Minibinder variants against ribosomal protein uS8

The target is small ribosomal subunit protein uS8 from Ureaplasma parvum serovar 3.

Target sequence: MYLDPIAELITKINNGRKAHKAEVSFATSKLKTAILELLVKEGYIKSYDIRPTENNKSETVVKLKYKNQTTSSINGFKQISKPGLRIYSTHLNLPKVLNGLGIAIITTSKGVMSDKQARKENVGGEVIAYVW

Starting binder sequence: GEEEIRRRREALFRIMMAAAERDGYDLGDVRAFIRDLVAAMSAREIRGMARELGKRRPEEMTLLDLLDLVMFVSNQ

The predicted pose of the binder on its target:
């Protein structure tokens, strides 16, 4: 089992986009799915599918998105909170990635959302990652 | 040591904030982003940035150039 499932997701997407892969995959979890849903909505990945595997487990397959043959739709994807170093923000201190050209992924009491949505919902939370 | 990494982290923060200013970013908006990004970098990544910036002219790099370099050292 991967000790940090968010690190797994980010690493596999980063490695995949740098190698110009069409897809990457990893074990399914609710938190990973919520992050991917946000990435689809924000236009950073093409789509994802969840398929069953053995023993009632599931695998998620992410279809990566590219602007052209050499340029990923994701320019950067960096984990911020990790085991041993959790980073939190109030709704008043939510970070703005590149003046809004990117997003921060926030886990809140109302779910996983971008910094823009968290600001609108007047919630803070844990800053999971930046994507731009 | 810990003091070396702290010093290098502070230097990286200053370099990135200076680039953001030259690029015309709203510094009030971008400060928390840069602060948290630099704070989240490991000691290995901080040393990697110092090494790579030593080969370059940081005062001539855009914030996007510096972010690309962050991703480069993160992948090593």
């Amino acid at each position: 089992m991967y000790l940090d499932p968010i690190a797994e997701l980010i690493t596999k997407i980063n490695n995949g986009r740098k190698a110009h892969k069409a897809e990457v995959s990893f074990a399914t979890s609710k938190l990973k799915t919520a992050i991917l849903e946000l990435l689809v909505k924000e236009g950073y990945i093409k789509s994802y599918d969840i398929r069953p595997t053995e023993n009632n487990k599931s695998e998620t397959v992410v279809k990566l998105k590219y602007k052209n043959q050499t340029t990923s739709s994701i320019n950067g994807f960096k984990q911020i909170s990790k085991p041993g170093l959790r980073i939190y923000s109030t709704h008043l201190n939510l970070p703005k990635v590149l003046n809004g050209l990117g997003i921060a992924i926030i886990t809140t009491s109302k779910g996983v959302m971008s910094d823009k949505q968290a600001r609108k919902e007047n919630v803070g939370g844990e800053v999971i990652a930046y994507v731009w | 040591g810990e003091e070396e990494i702290r010093r290098r982290r502070e230097a990286l923060f200053r370099i990135m904030m200076a680039a953001a200013e030259r690029d015309g970013y709203d510094l009030g908006d971008v400060r928390a982003f840069i602060r948290d990004l630099v704070a989240a970098m490991s000691a290995r990544e901080i040393r990697g940035m110092a090494r790579e910036l030593g080969k370059r002219r940081p005062e001539e790099m855009t914030l996007l150039d510096l972010l690309d370099l962050v991703m480069f050292v993160s992948n090593q």

All structures and binding outcomes here are predictions from computed interfaces, not measurements.

We begin with the starting binder as our working design. Met71Asp, in helix 4, is predicted to leave binding about the same. The methionine lies against the target's Gly76, Phe77 and Trp132, whereas aspartate forms salt bridges with target Arg17 and Lys18, plus a backbone hydrogen bond to that lysine. Charge pairing may make up for the lost packing. We keep Met71.

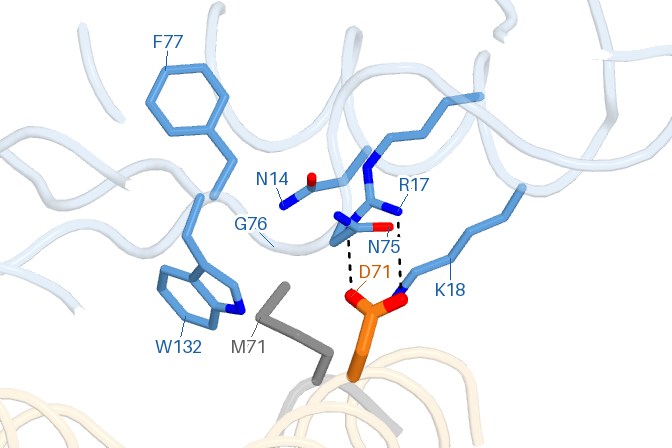
Met71Asp is shown with the old side chain in gray, the new one in orange, and target residues including Arg17, Lys18, Phe77 and Trp132 in blue. Throughout, dashed lines are the polar contacts of just the one model drawn; the text goes by what most predictions agree on, which may be fewer bonds.

Ser74Met, in the same helix, is expected to give a weaker binder. Serine only grazes the target's Lys78, while methionine rests against it. That added contact does not explain the loss, and Ser74 stays.

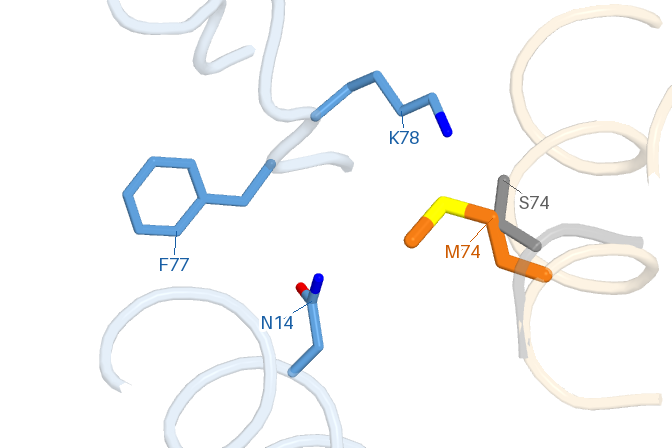
Ser74Met is shown with target Asn14, Phe77 and Lys78.

The loop mutation Met41Gln is predicted to weaken binding greatly. Met41 hardly reaches the target's Lys78, yet with glutamine the binder has no reliable placement on the target. So slight a contact cannot account for this; perhaps the nonpolar methionine supports the binder's own fold.

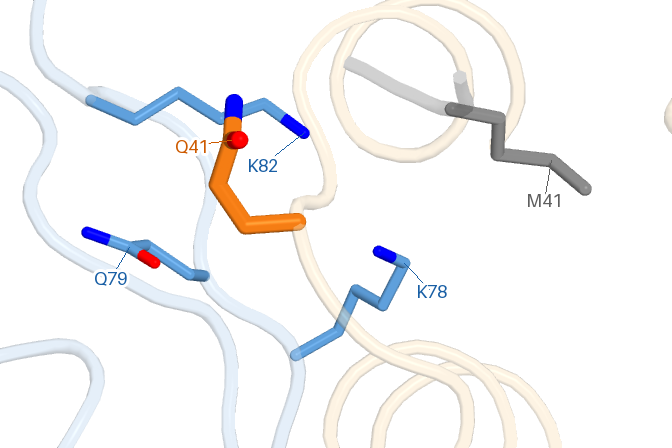
Met41Gln is overlaid on the working design's pose, beside target Lys78, Gln79 and Lys82.

With Leu67Glu, in helix 4, we expect a far weaker binder. Leucine nestles against the target's Leu98 and Trp132, and the glutamate design yields no trustworthy complex. The likely cause is the cost of burying a charge against two hydrophobic side chains.

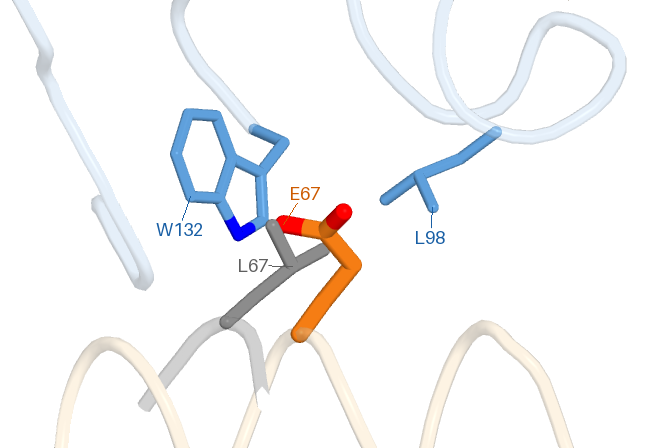
Leu67Glu appears beside target Leu98 and Trp132.

Asn75Asp, near the end of helix 4, is predicted to strengthen binding. Asparagine already touches the target's Lys18, and aspartate keeps that contact while adding a salt bridge. The two side chains are similar in shape, so the charge plausibly supplies the gain in this setting. This becomes the working design.

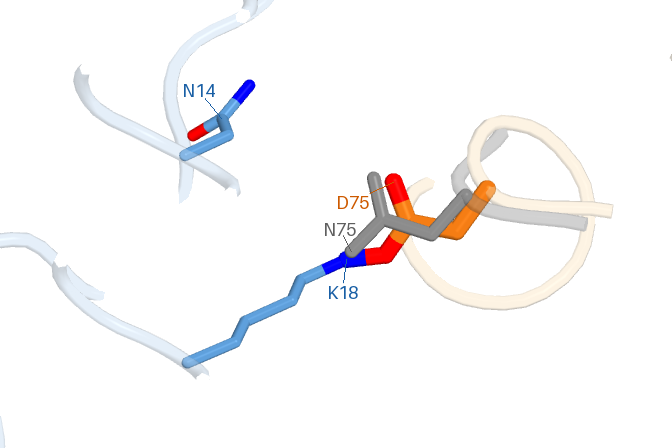
Asn75Asp is drawn with target Asn14 and Lys18.

In helix 2, Phe33Asp is predicted to weaken binding severely. The phenylalanine ring sits among the target's Val97, Leu98 and Tyr130; with aspartate, the bound arrangement becomes uncertain. A short, charged side chain is presumably a poor partner for this nonpolar patch.

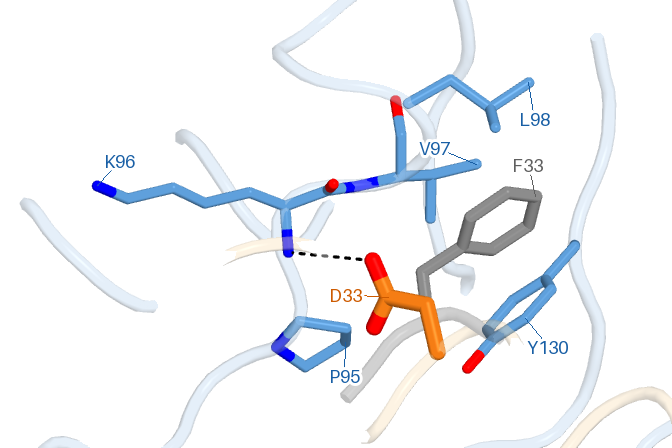
Phe33Asp is shown among target Val97, Leu98 and Tyr130.

At the same position, Phe33Ile is expected to make a much weaker binder. Isoleucine retains target Leu98 and Tyr130 but exchanges Val97 for Pro95. Elsewhere, binder Tyr25 loses target Leu98 and Asn99, and binder Leu63 also loses Leu98. Taken together, the two replacements suggest that hydrophobicity alone is insufficient and that the ring's size and shape help seat the binder. Phe33 stays.

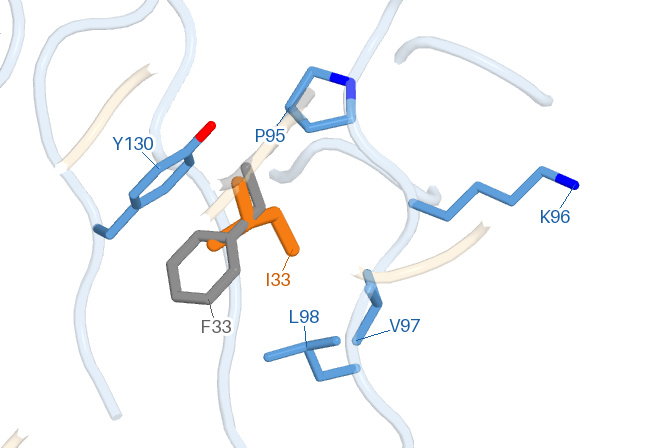
Phe33Ile is shown with target Pro95, Val97, Leu98 and Tyr130.

Back in helix 4, Ser74His is predicted to weaken binding. Histidine leans on the target's Lys78, which serine only skims, but the salt bridge from binder Asp29 to target Lys96 disappears, as does the contact of binder Met71 with target Phe77. Since methionine also fares worse here, this position may prefer a small residue.

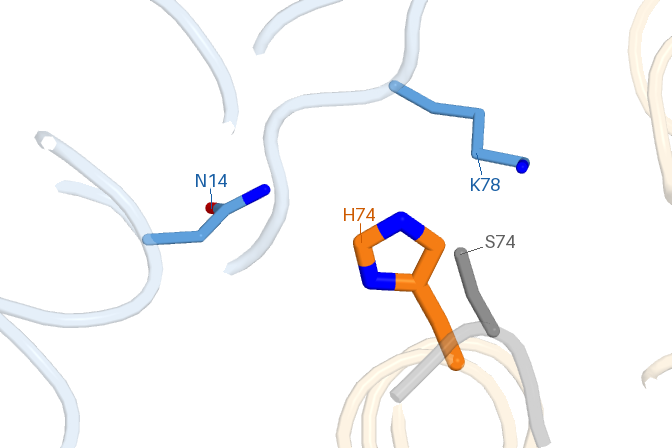
Ser74His appears with target Asn14 and Lys78.

The design carrying Ala32Ile, in helix 2, is expected to be a stronger binder. Alanine meets only the target's Pro95, while isoleucine reaches Asn93 as well. The larger side chain probably helps by covering more of this target loop. Ile32 joins Asp75 in the working design.

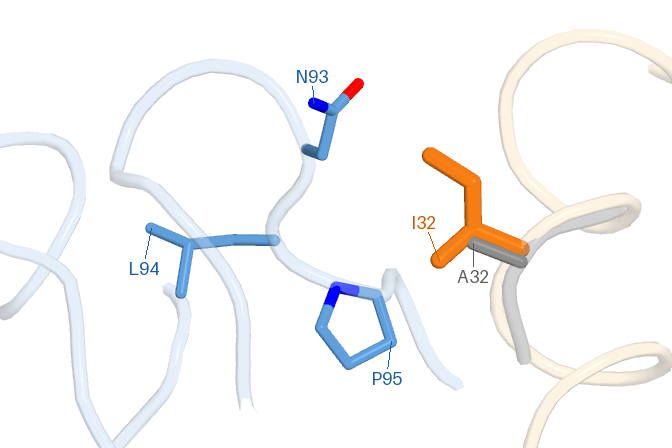
Ala32Ile is drawn beside target Asn93, Leu94 and Pro95.

Further along helix 2, Ala40Trp is predicted to weaken binding sharply. Alanine touches the target's Ile80 and makes a backbone hydrogen bond to its Lys82. Tryptophan contacts target Ile80, Ile87 and Tyr130 but gives up that bond. Binder Ile32 also loses target Asn93 and Pro95, and binder Phe33 loses a backbone hydrogen bond to Tyr130. The bulky ring seems to displace the helix, and we retain alanine.

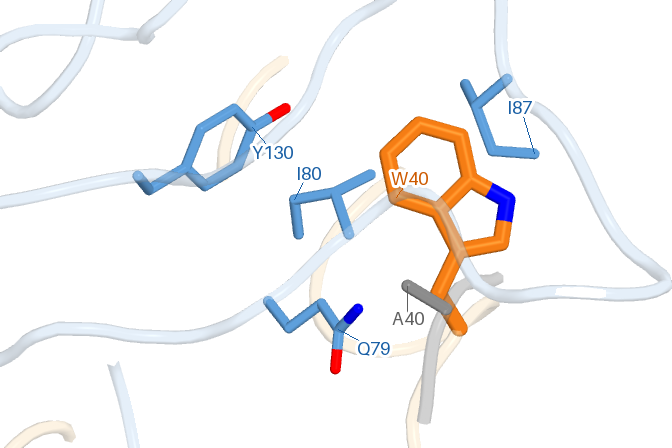
Ala40Trp is shown with target Ile80, Ile87 and Tyr130.

Asp36Ile, one helical turn earlier, is predicted to strengthen binding. The aspartate, which hydrogen bonds to target Tyr130 in the starting complex, lies against target Ile87 in the working design. Isoleucine instead settles against the target's Pro95 and Tyr130, whose rings probably suit a nonpolar neighbor better than a carboxylate. We carry Ile36 forward.

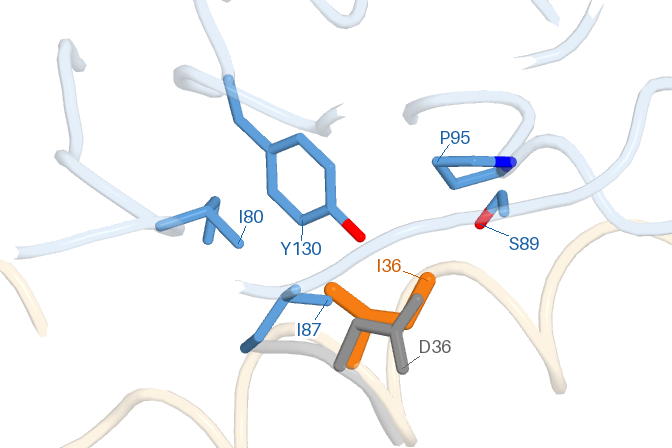
Asp36Ile appears among target Ile87, Pro95 and Tyr130.

For Ile32Arg, predicted binding is essentially unchanged. Arginine preserves isoleucine's contacts with target Asn93 and Pro95 and adds a hydrogen bond to the Asn93 backbone, while binder Ile36 picks up target Ile87. The cost of ordering a long, flexible side chain may offset these additions. Ile32 remains.

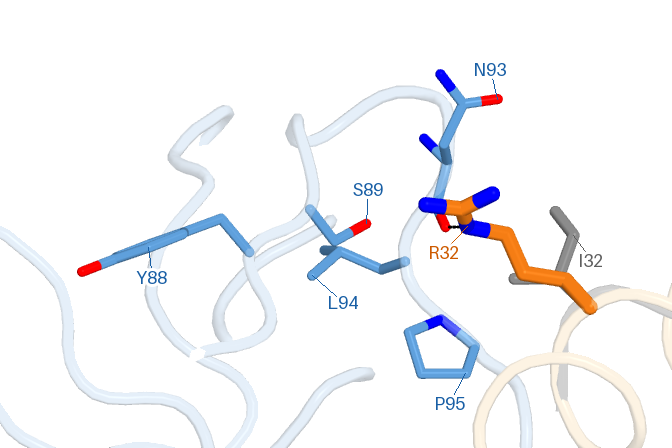
Ile32Arg is drawn with target Asn93, Leu94 and Pro95.

Asp75Asn restores the starting residue and is expected to give a comparable binder. The salt bridge to the target's Lys18 goes, leaving asparagine in only marginal contact. Aspartate's earlier advantage may therefore depend on the rest of the interface, which now includes binder Ile32 and Ile36, though the contacts do not show why. The working design keeps Asp75.

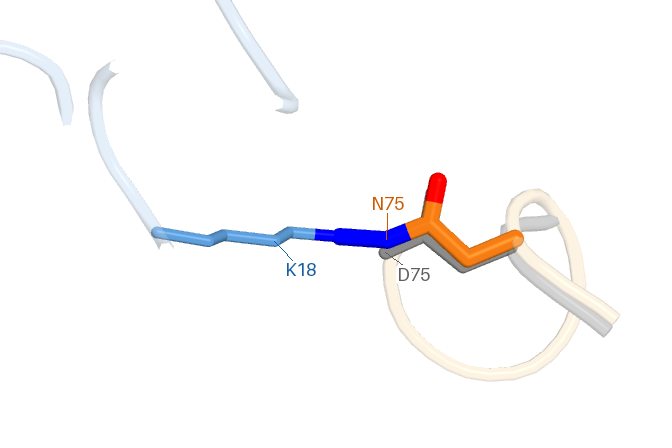
Asp75Asn is shown next to target Lys18.

Asp26Asn, in the loop before helix 2, makes little difference to predicted binding. Both residues form a backbone hydrogen bond to the target's Asn99, which probably explains why the side chain's charge matters so little. Asp26 is retained.

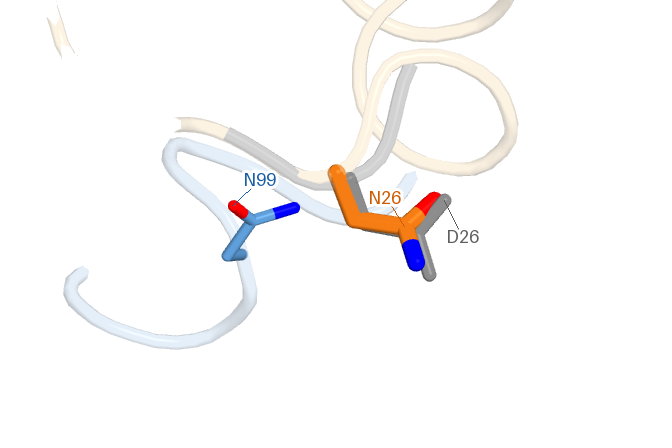
Asp26Asn appears beside target Asn99.

With Ala39Arg, in helix 2, the design is expected to bind about as well as before. Alanine just brushes the target's Leu85, whereas arginine lies along its Ile87. The new charge gains no salt bridge, and the added contact appears to contribute little. We stay with Ala39.

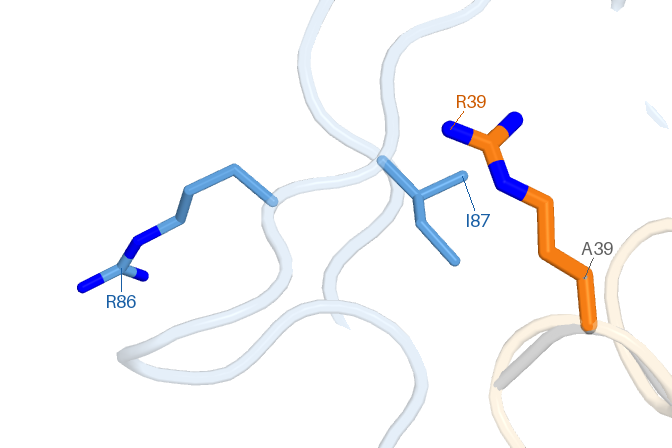
Ala39Arg is drawn with target Arg86 and Ile87.

Leu37Tyr, also in helix 2, is predicted to weaken binding. Leucine contacts the target's Tyr130, and tyrosine extends to Lys78 and Trp132 as well. However, binder Val70 loses target Lys78, and binder Met71 loses target Gly76 and Phe77. The larger ring may win its contacts by crowding out helix 4. Leu37 stays.

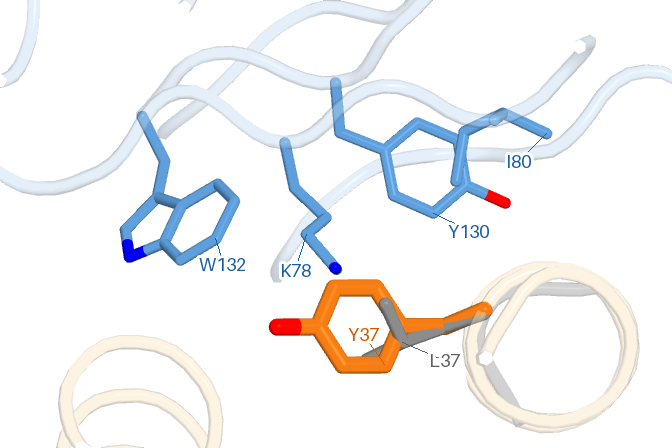
Leu37Tyr is shown among target Lys78, Tyr130 and Trp132.

The best design overall combines Ala32Ile, Asp36Ile and Asn75Asp. It is expected to be a far stronger binder than the starting design, and its interface is modeled with confidence.

Final binder sequence: GEEEIRRRREALFRIMMAAAERDGYDLGDVRIFIRILVAAMSAREIRGMARELGKRRPEEMTLLDLLDLVMFVSDQ

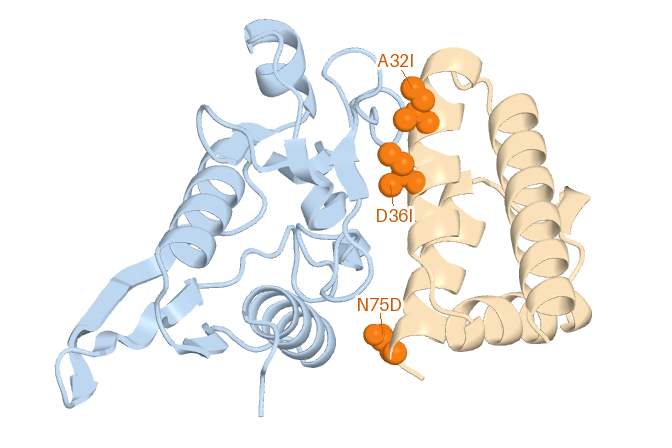
The whole final complex shows the target in pale blue and the binder in pale orange, with the Ala32Ile, Asp36Ile and Asn75Asp side chains as orange spheres.

The predictions favor a binder that covers the target's Pro95, Val97, Leu98, Tyr130 and Trp132 with closely fitting nonpolar side chains. On the binder, that means the aromatic Phe33 and aliphatic Leu67 at the center, isoleucine at 36, and a residue at 32 large enough to reach target Asn93, either isoleucine or arginine. Binder Tyr25, Leu63 and Leu64 also surround target Leu98, though no mutation tests them.

Around this patch, the binder's acidic Asp29, Glu45 and Asp75 pair with the target's Lys96, Lys78 and Lys18, respectively. The first two are untested, and asparagine does about as well at 75 once both isoleucines are present. Binder position 71 accepts methionine or aspartate, 26 accepts aspartate or asparagine, and 39 accepts alanine or arginine.

The predictions argue against acidic residues at binder positions 33 and 67, isoleucine in place of the ring at 33, and glutamine in place of Met41. They also favor keeping Ala40 and Ser74 small and choosing leucine over tyrosine at 37, since the bulkier replacements add local contacts but often cost others across the interface.